Side-chain replacements in a minibinder against a PAS domain-containing protein

The target is a PAS domain-containing protein from Algihabitans albus.

Target sequence: MSGIEEQPLREFYAYWSRCRGTRAIPRRKDIDPVDIPHLLPSLMLLDVHPGQQEGDYRFWFRLVGTAICDIAGMDLTGHWLNELFYPGPYVSYLVGLNREVVTLGRPTYSRTVLMLGGGIHRRTTSRVICPLGEDPGRVTMIVACQVFDSRPTWTPMVEEEDYDFEETRHCLLA

Starting binder sequence: GKFKSVEAARAFVDFIEKALAMSRKNYGDDYSVEDVLRRLYGDEDEDLAEAVADLEEGREIVRAAQ

In silico complex, binder last:
Amino acid sequence: MSGIEEQPLREFYAYWSRCRGTRAIPRRKDIDPVDIPHLLPSLMLLDVHPGQQEGDYRFWFRLVGTAICDIAGMDLTGHWLNELFYPGPYVSYLVGLNREVVTLGRPTYSRTVLMLGGGIHRRTTSRVICPLGEDPGRVTMIVACQVFDSRPTWTPMVEEEDYDFEETRHCLLA
Amino acid sequence: GKFKSVEAARAFVDFIEKALAMSRKNYGDDYSVEDVLRRLYGDEDEDLAEAVADLEEGREIVRAAQ
């Protein structure tokens, strides 16, 4: 798998790739959670909604895995990604990652370093973001897998007031 | 069965139970396991019935292994 360094993300991408078969992207019903139960804590399902202008999208957290919510410090399920309480530039970055997948109809891999604790604590997170659609080439949902470094202590992200970030990897996948 | 191992069944059951506990903490004790499964599988009755059956099978596998 080109450039995907984390084993759970490689496994997730391989599963998504198998589920699409001969289609450009798999449908939601082609993904069966029972096939990947060990990945569910790291999984996100987002509904894709049109935004106010052409090419803008809003992303609704239909379900967010428990490991992701633990790092966030809140249950993200049932919230808009576009309106999370993270710093504005970071929200814009996350929206942009998902917009790219919808626009291109192709999955991506990315890695981000968060500069937490006033810049003292560097934390790494990586994700594979994959499109799902009911029609070929028309993305209606996103299924993503996100992992975090295994450092002993993560301050819940909602408790961090403001922080910078740096994208260190970004790959368009097949 | 649907599950390839006891470990797979445990992982699925553990996830559903943790997700339910989190949802109940945030949305009230009336939040049901079916509500969690709807988020994961969608609202179609046949899909939900299969999901409930899979969860029950997973719980039995976990219970039998203890």

All structures and effects on binding described here are a model's predictions, presumably reasonable but not measured.

The starting binder is the first reference, the best design so far, on which each replacement is made. What happens when its loop residue Phe3 changes to Leu?

Prediction: Binding is essentially unchanged in the model. Leucine rests against target Val34 just as phenylalanine does, so this contact does not seem to need an aromatic ring. The reference keeps Phe3.

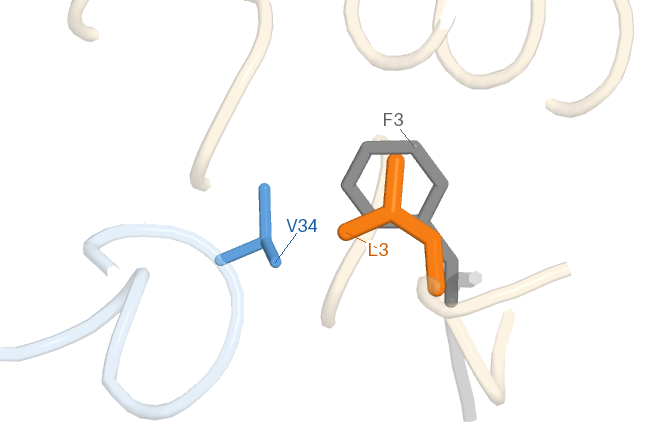
Binder Phe3 to Leu beside target Val34, with the old side chain gray, the new one orange and target residues blue. Here and below, any dashes link polar atoms that lie close in one sampled model; the text counts only contacts that most of the models share.

How does the binder respond to Leu40 to Asp, in its second helix?

Prediction: It is far less likely to bind, by the model. Leucine lies against target Pro33 and Leu63, whereas the aspartate design cannot be placed reliably on the target. A charge on this nonpolar patch would probably give up water with little in return. Leu40 stays.

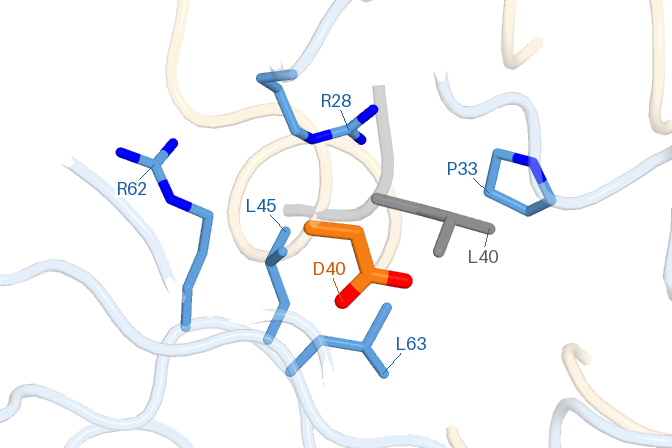
Binder Leu40 to Asp, with target Arg28, Pro33 and Leu63.

What about Leu40 to Pro in the binder?

Prediction: Predicted binding is reduced. Proline still touches target Pro33, and its backbone hydrogen-bonds to target Arg28, but the contact with Leu63 is gone. Its compact ring probably lacks the reach and may also strain the helix. Leucine is retained.

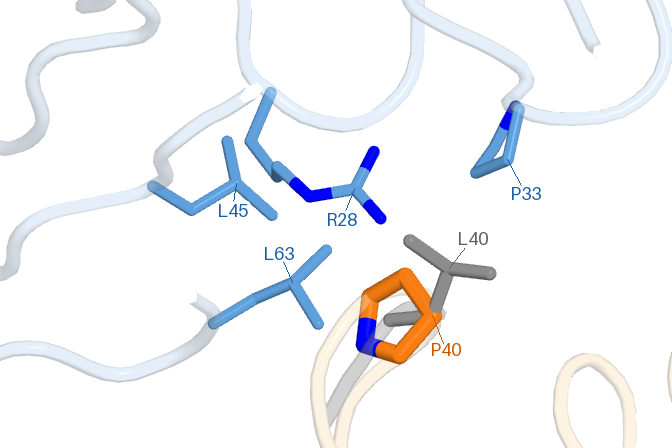
Binder Leu40 to Pro, with target Arg28, Pro33 and Leu63.

In the binder's first helix, what follows from Met22 to Glu?

Prediction: Predicted binding drops sharply, and the model finds no dependable arrangement of the complex. Methionine lies across target Thr66, Cys69 and Asp75. Glutamate plausibly sacrifices that packing while bringing negative charge near target Asp70 and Asp75. Met22 remains.

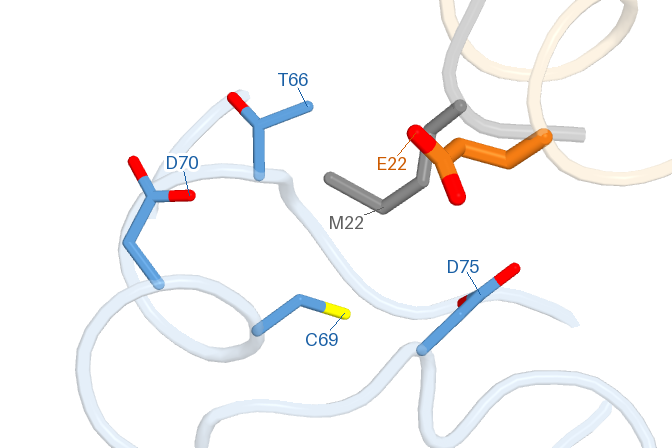
Binder Met22 to Glu, with target Thr66, Cys69, Asp70 and Asp75.

How does a design with binder Leu40 to Tyr fare?

Prediction: The model makes it much less likely to bind and cannot settle on its placement. Tyrosine's large, rigid ring may not fit where leucine meets target Pro33 and Leu63. The reference is unchanged.

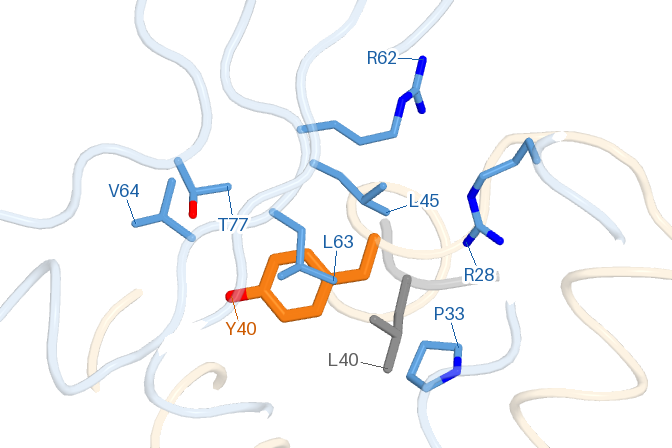
Binder Leu40 to Tyr, with target Pro33, Leu45 and Leu63.

What is the effect of Asn26 to Glu, in the binder's first helix?

Prediction: Predicted binding is improved. Asparagine hydrogen-bonds to target Asp75, whereas glutamate puts a like charge near it, so the contacts do not explain the gain. Glutamate generally suits helices better than asparagine, which might contribute. The Glu26 design becomes the reference.

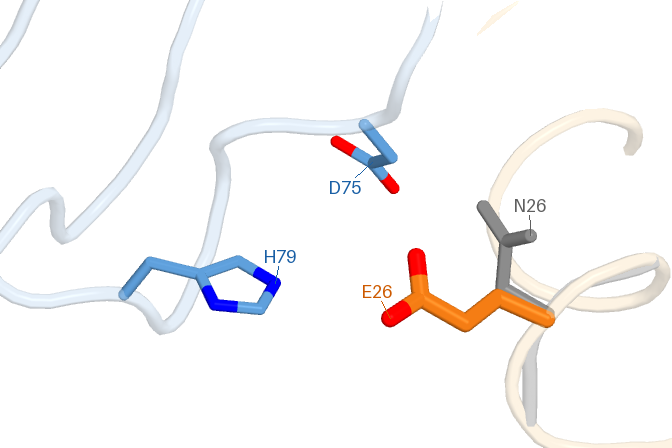
Binder Asn26 to Glu, with target Asp75 and His79.

With Glu26 in place, what does binder Met22 to Lys do?

Prediction: This design is far less likely to bind, by the model. Lysine keeps methionine's contact with target Thr66 and forms a salt bridge with Asp70, but loses Cys69. Binder Lys18 also loses its own contact with Thr66 and bridge to Asp70, while binder Asp54 picks up target Val34. Since both charges fare badly at position 22, uncharged packing seems to matter most. Methionine stays.

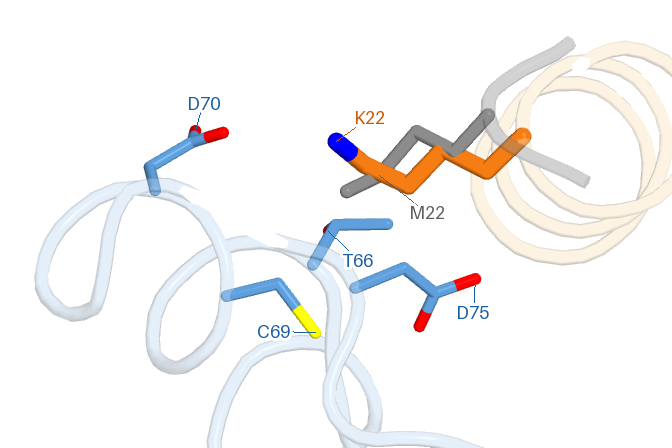
Binder Met22 to Lys, with target Thr66, Cys69 and Asp70.

What does Leu40 to Tyr do in the binder that carries Glu26?

Prediction: Predicted binding is again greatly reduced. In this reference, leucine touches target Pro33 and Leu63 and makes a backbone hydrogen bond to Arg28. The tyrosine design has no reliable placement, again suggesting a poor fit for the ring. Leu40 is kept.

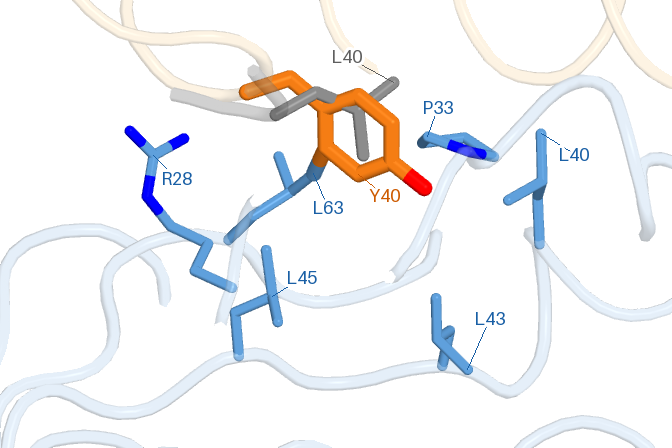
Binder Leu40 to Tyr in the Glu26 design, with target Arg28, Pro33 and Leu63.

In the binder's opening loop, what comes of Phe3 to Tyr?

Prediction: The design is less likely to bind, by the model. Both rings touch target Val34, so the contacts leave the decline unexplained. Because leucine is tolerated, the added polar hydroxyl is a possible cause. Phe3 remains.

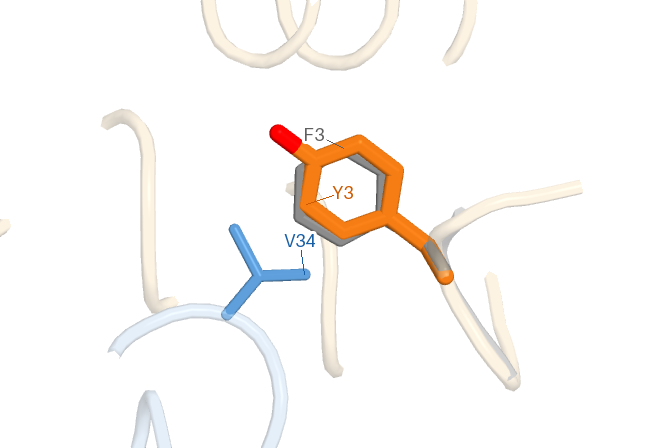
Binder Phe3 to Tyr beside target Val34.

How does binder Glu26 to Val compare with the reference?

Prediction: Predicted binding is reduced. Valine removes the like charge near target Asp75 but makes no lasting contact with the target. Like asparagine, it favors helices less than glutamate does, so the preference may arise within the binder. Glu26 is carried forward.

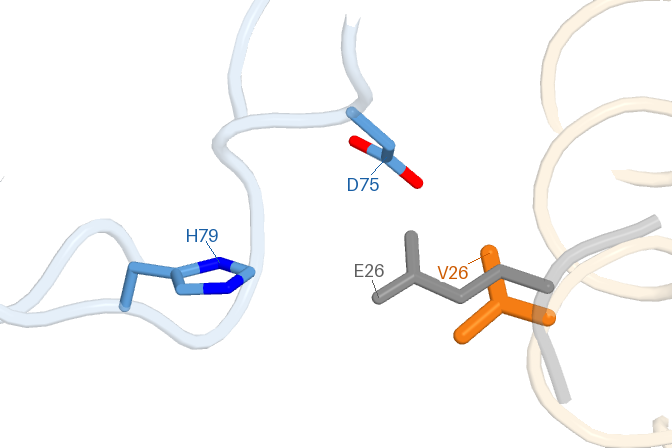
Binder Glu26 to Val, with target Asp75 and His79.

What happens with Ala8 to Val, early in the binder's first helix?

Prediction: There is a large fall in predicted binding. Alanine only grazes target Pro37, while valine packs against it, and binder Ser23 gains a hydrogen bond to target Asp75. These added contacts do not account for the loss, though the branched side chain may crowd the helix or shift its position. Ala8 stays.

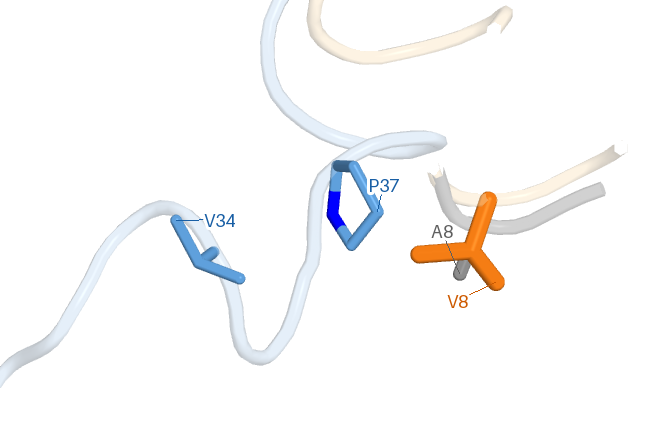
Binder Ala8 to Val, with target Val34 and Pro37.

Midway along that helix, what is the result of Phe15 to Leu?

Prediction: By the model, the design is much less likely to bind, and its position on the target becomes uncertain. Phenylalanine spans target Leu40, Pro41, Leu63 and Thr66. Leucine is also hydrophobic but probably cannot cover this surface as the broad ring does. Phe15 is retained.

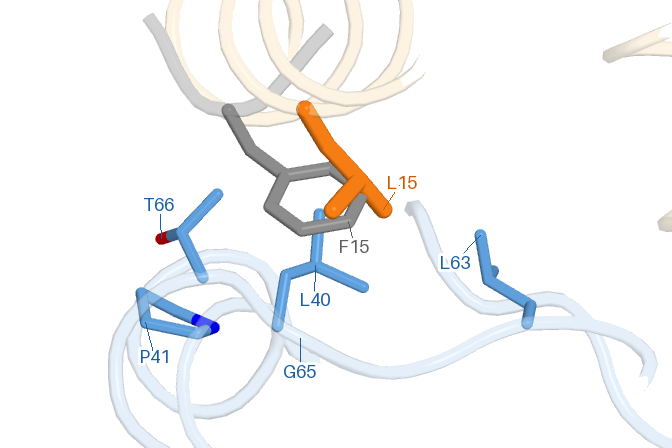
Binder Phe15 to Leu, with target Leu40, Pro41, Leu63 and Thr66.

What does the model make of binder Leu40 to Ala?

Prediction: Predicted binding is strongly reduced. The backbone hydrogen bond to target Arg28 survives, but the packing on Pro33 and Leu63 disappears, and binder Arg39 also loses Leu63. New contacts from binder Phe15 to target Gly65 and binder Ser23 to target Asp75 apparently do not compensate. Position 40 seems to need leucine's size and shape, and the reference keeps it.

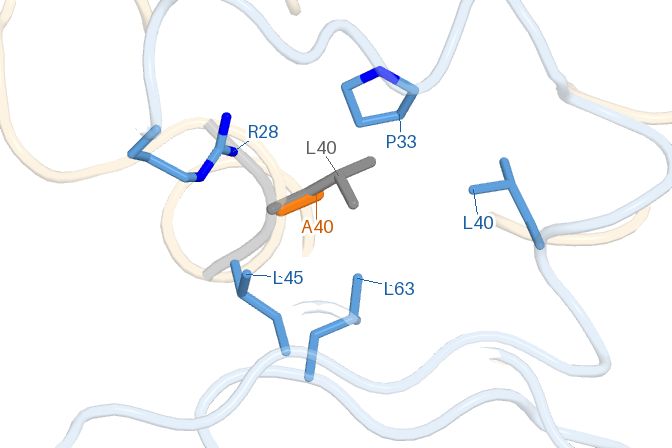
Binder Leu40 to Ala, with target Arg28, Pro33 and Leu63.

Next door in the binder's second helix, what does Tyr41 to Phe bring?

Prediction: The design is more likely to bind, by the model. Tyrosine touches target Pro33, while phenylalanine reaches both Pro33 and Val34. Binder Leu40 also gains target Leu40, and binder Asp54 gains target Val34. Removing the hydroxyl probably lets the ring settle onto this nonpolar surface. The reference now carries Glu26 and Phe41.

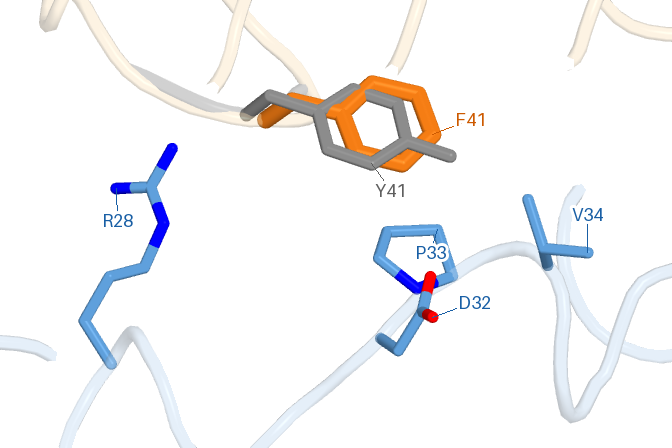
Binder Tyr41 to Phe, with target Pro33 and Val34.

In the same binder helix, what follows from Arg39 to Asp?

Prediction: Predicted binding declines. Arginine hydrogen-bonds to the backbone of target Arg62 and lies along Leu63 and Thr77, whereas aspartate keeps only Leu63. The short acidic side chain presumably lacks both the reach and the hydrogen-bond donors. Arg39 remains.

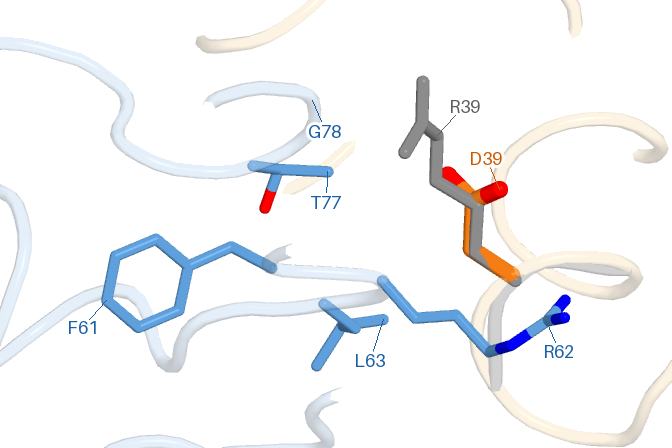
Binder Arg39 to Asp, with target Arg62, Leu63 and Thr77.

How does Ala19 to Arg, in the binder's first helix, turn out?

Prediction: Predicted binding is improved. Alanine scarcely reaches target Thr66. Arginine packs against target Leu63, hydrogen-bonds to Thr77 and the Val64 backbone, and forms a salt bridge with Asp75. Binder Phe15 regains target Leu63, while binder Tyr27 loses its hydrogen bond to the target Thr77 backbone and the two Leu40 residues separate. Arginine's long stem and charged tip appear to suit this mixed surface well enough to outweigh those losses. Arg19 joins the reference.

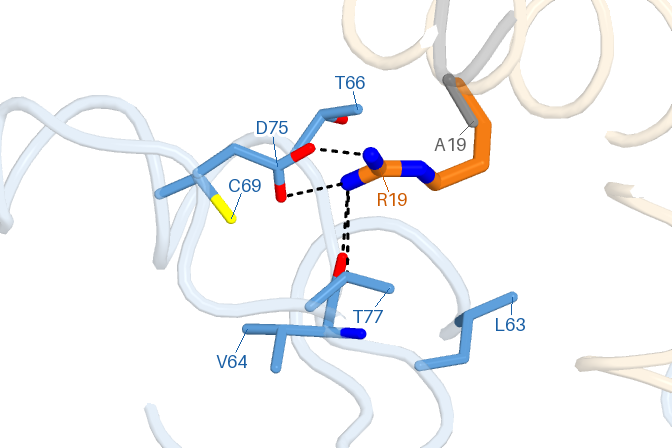
Binder Ala19 to Arg, with target Leu63, Val64, Asp75 and Thr77.

The best design overall combines Ala19 to Arg, Asn26 to Glu and Tyr41 to Phe. By the model, it is far more likely to bind than the starting binder, and its interface is predicted with confidence.

Final binder sequence: GKFKSVEAARAFVDFIEKRLAMSRKEYGDDYSVEDVLRRLFGDEDEDLAEAVADLEEGREIVRAAQ

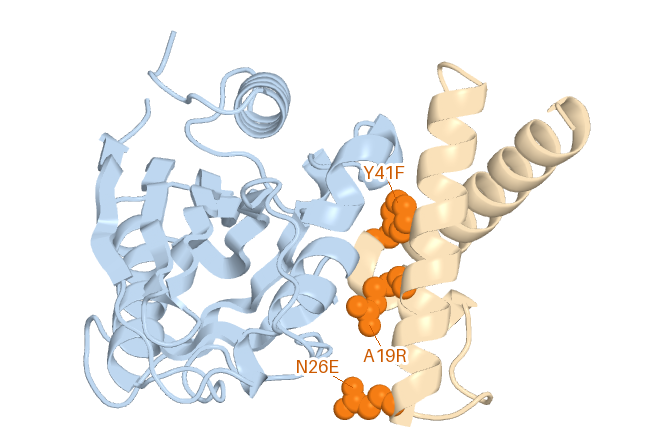
The final complex, with the target pale blue, the binder pale orange and the side chains that differ from the start as orange spheres.

The predictions favor a binder that covers the target's nonpolar surface with closely fitting side chains. Binder Phe15 supplies a broad ring over target Leu40, Pro41, Leu63 and Thr66. Binder Leu40 supplies a medium-sized aliphatic group against target Pro33 and Leu63, and binder Met22 a flexible, uncharged one against target Thr66 and Cys69. Near target Val34, the model prefers Phe at binder position 41 and Phe or Leu at position 3.

On the polar side, the predictions favor arginine at binder position 19, reaching target Asp75, Thr77 and the Val64 backbone, and at position 39, reaching the target Arg62 backbone. Glu is preferred at position 26, although its contacts do not say why.

The predictions argue against charge at binder position 22, a smaller side chain at 15, Asp at 39, and Asp, Pro, Ala or Tyr at 40. They also disfavor tyrosine's hydroxyl at 3 and 41 and the branched bulk of valine at 8, where an added contact comes with much weaker predicted binding.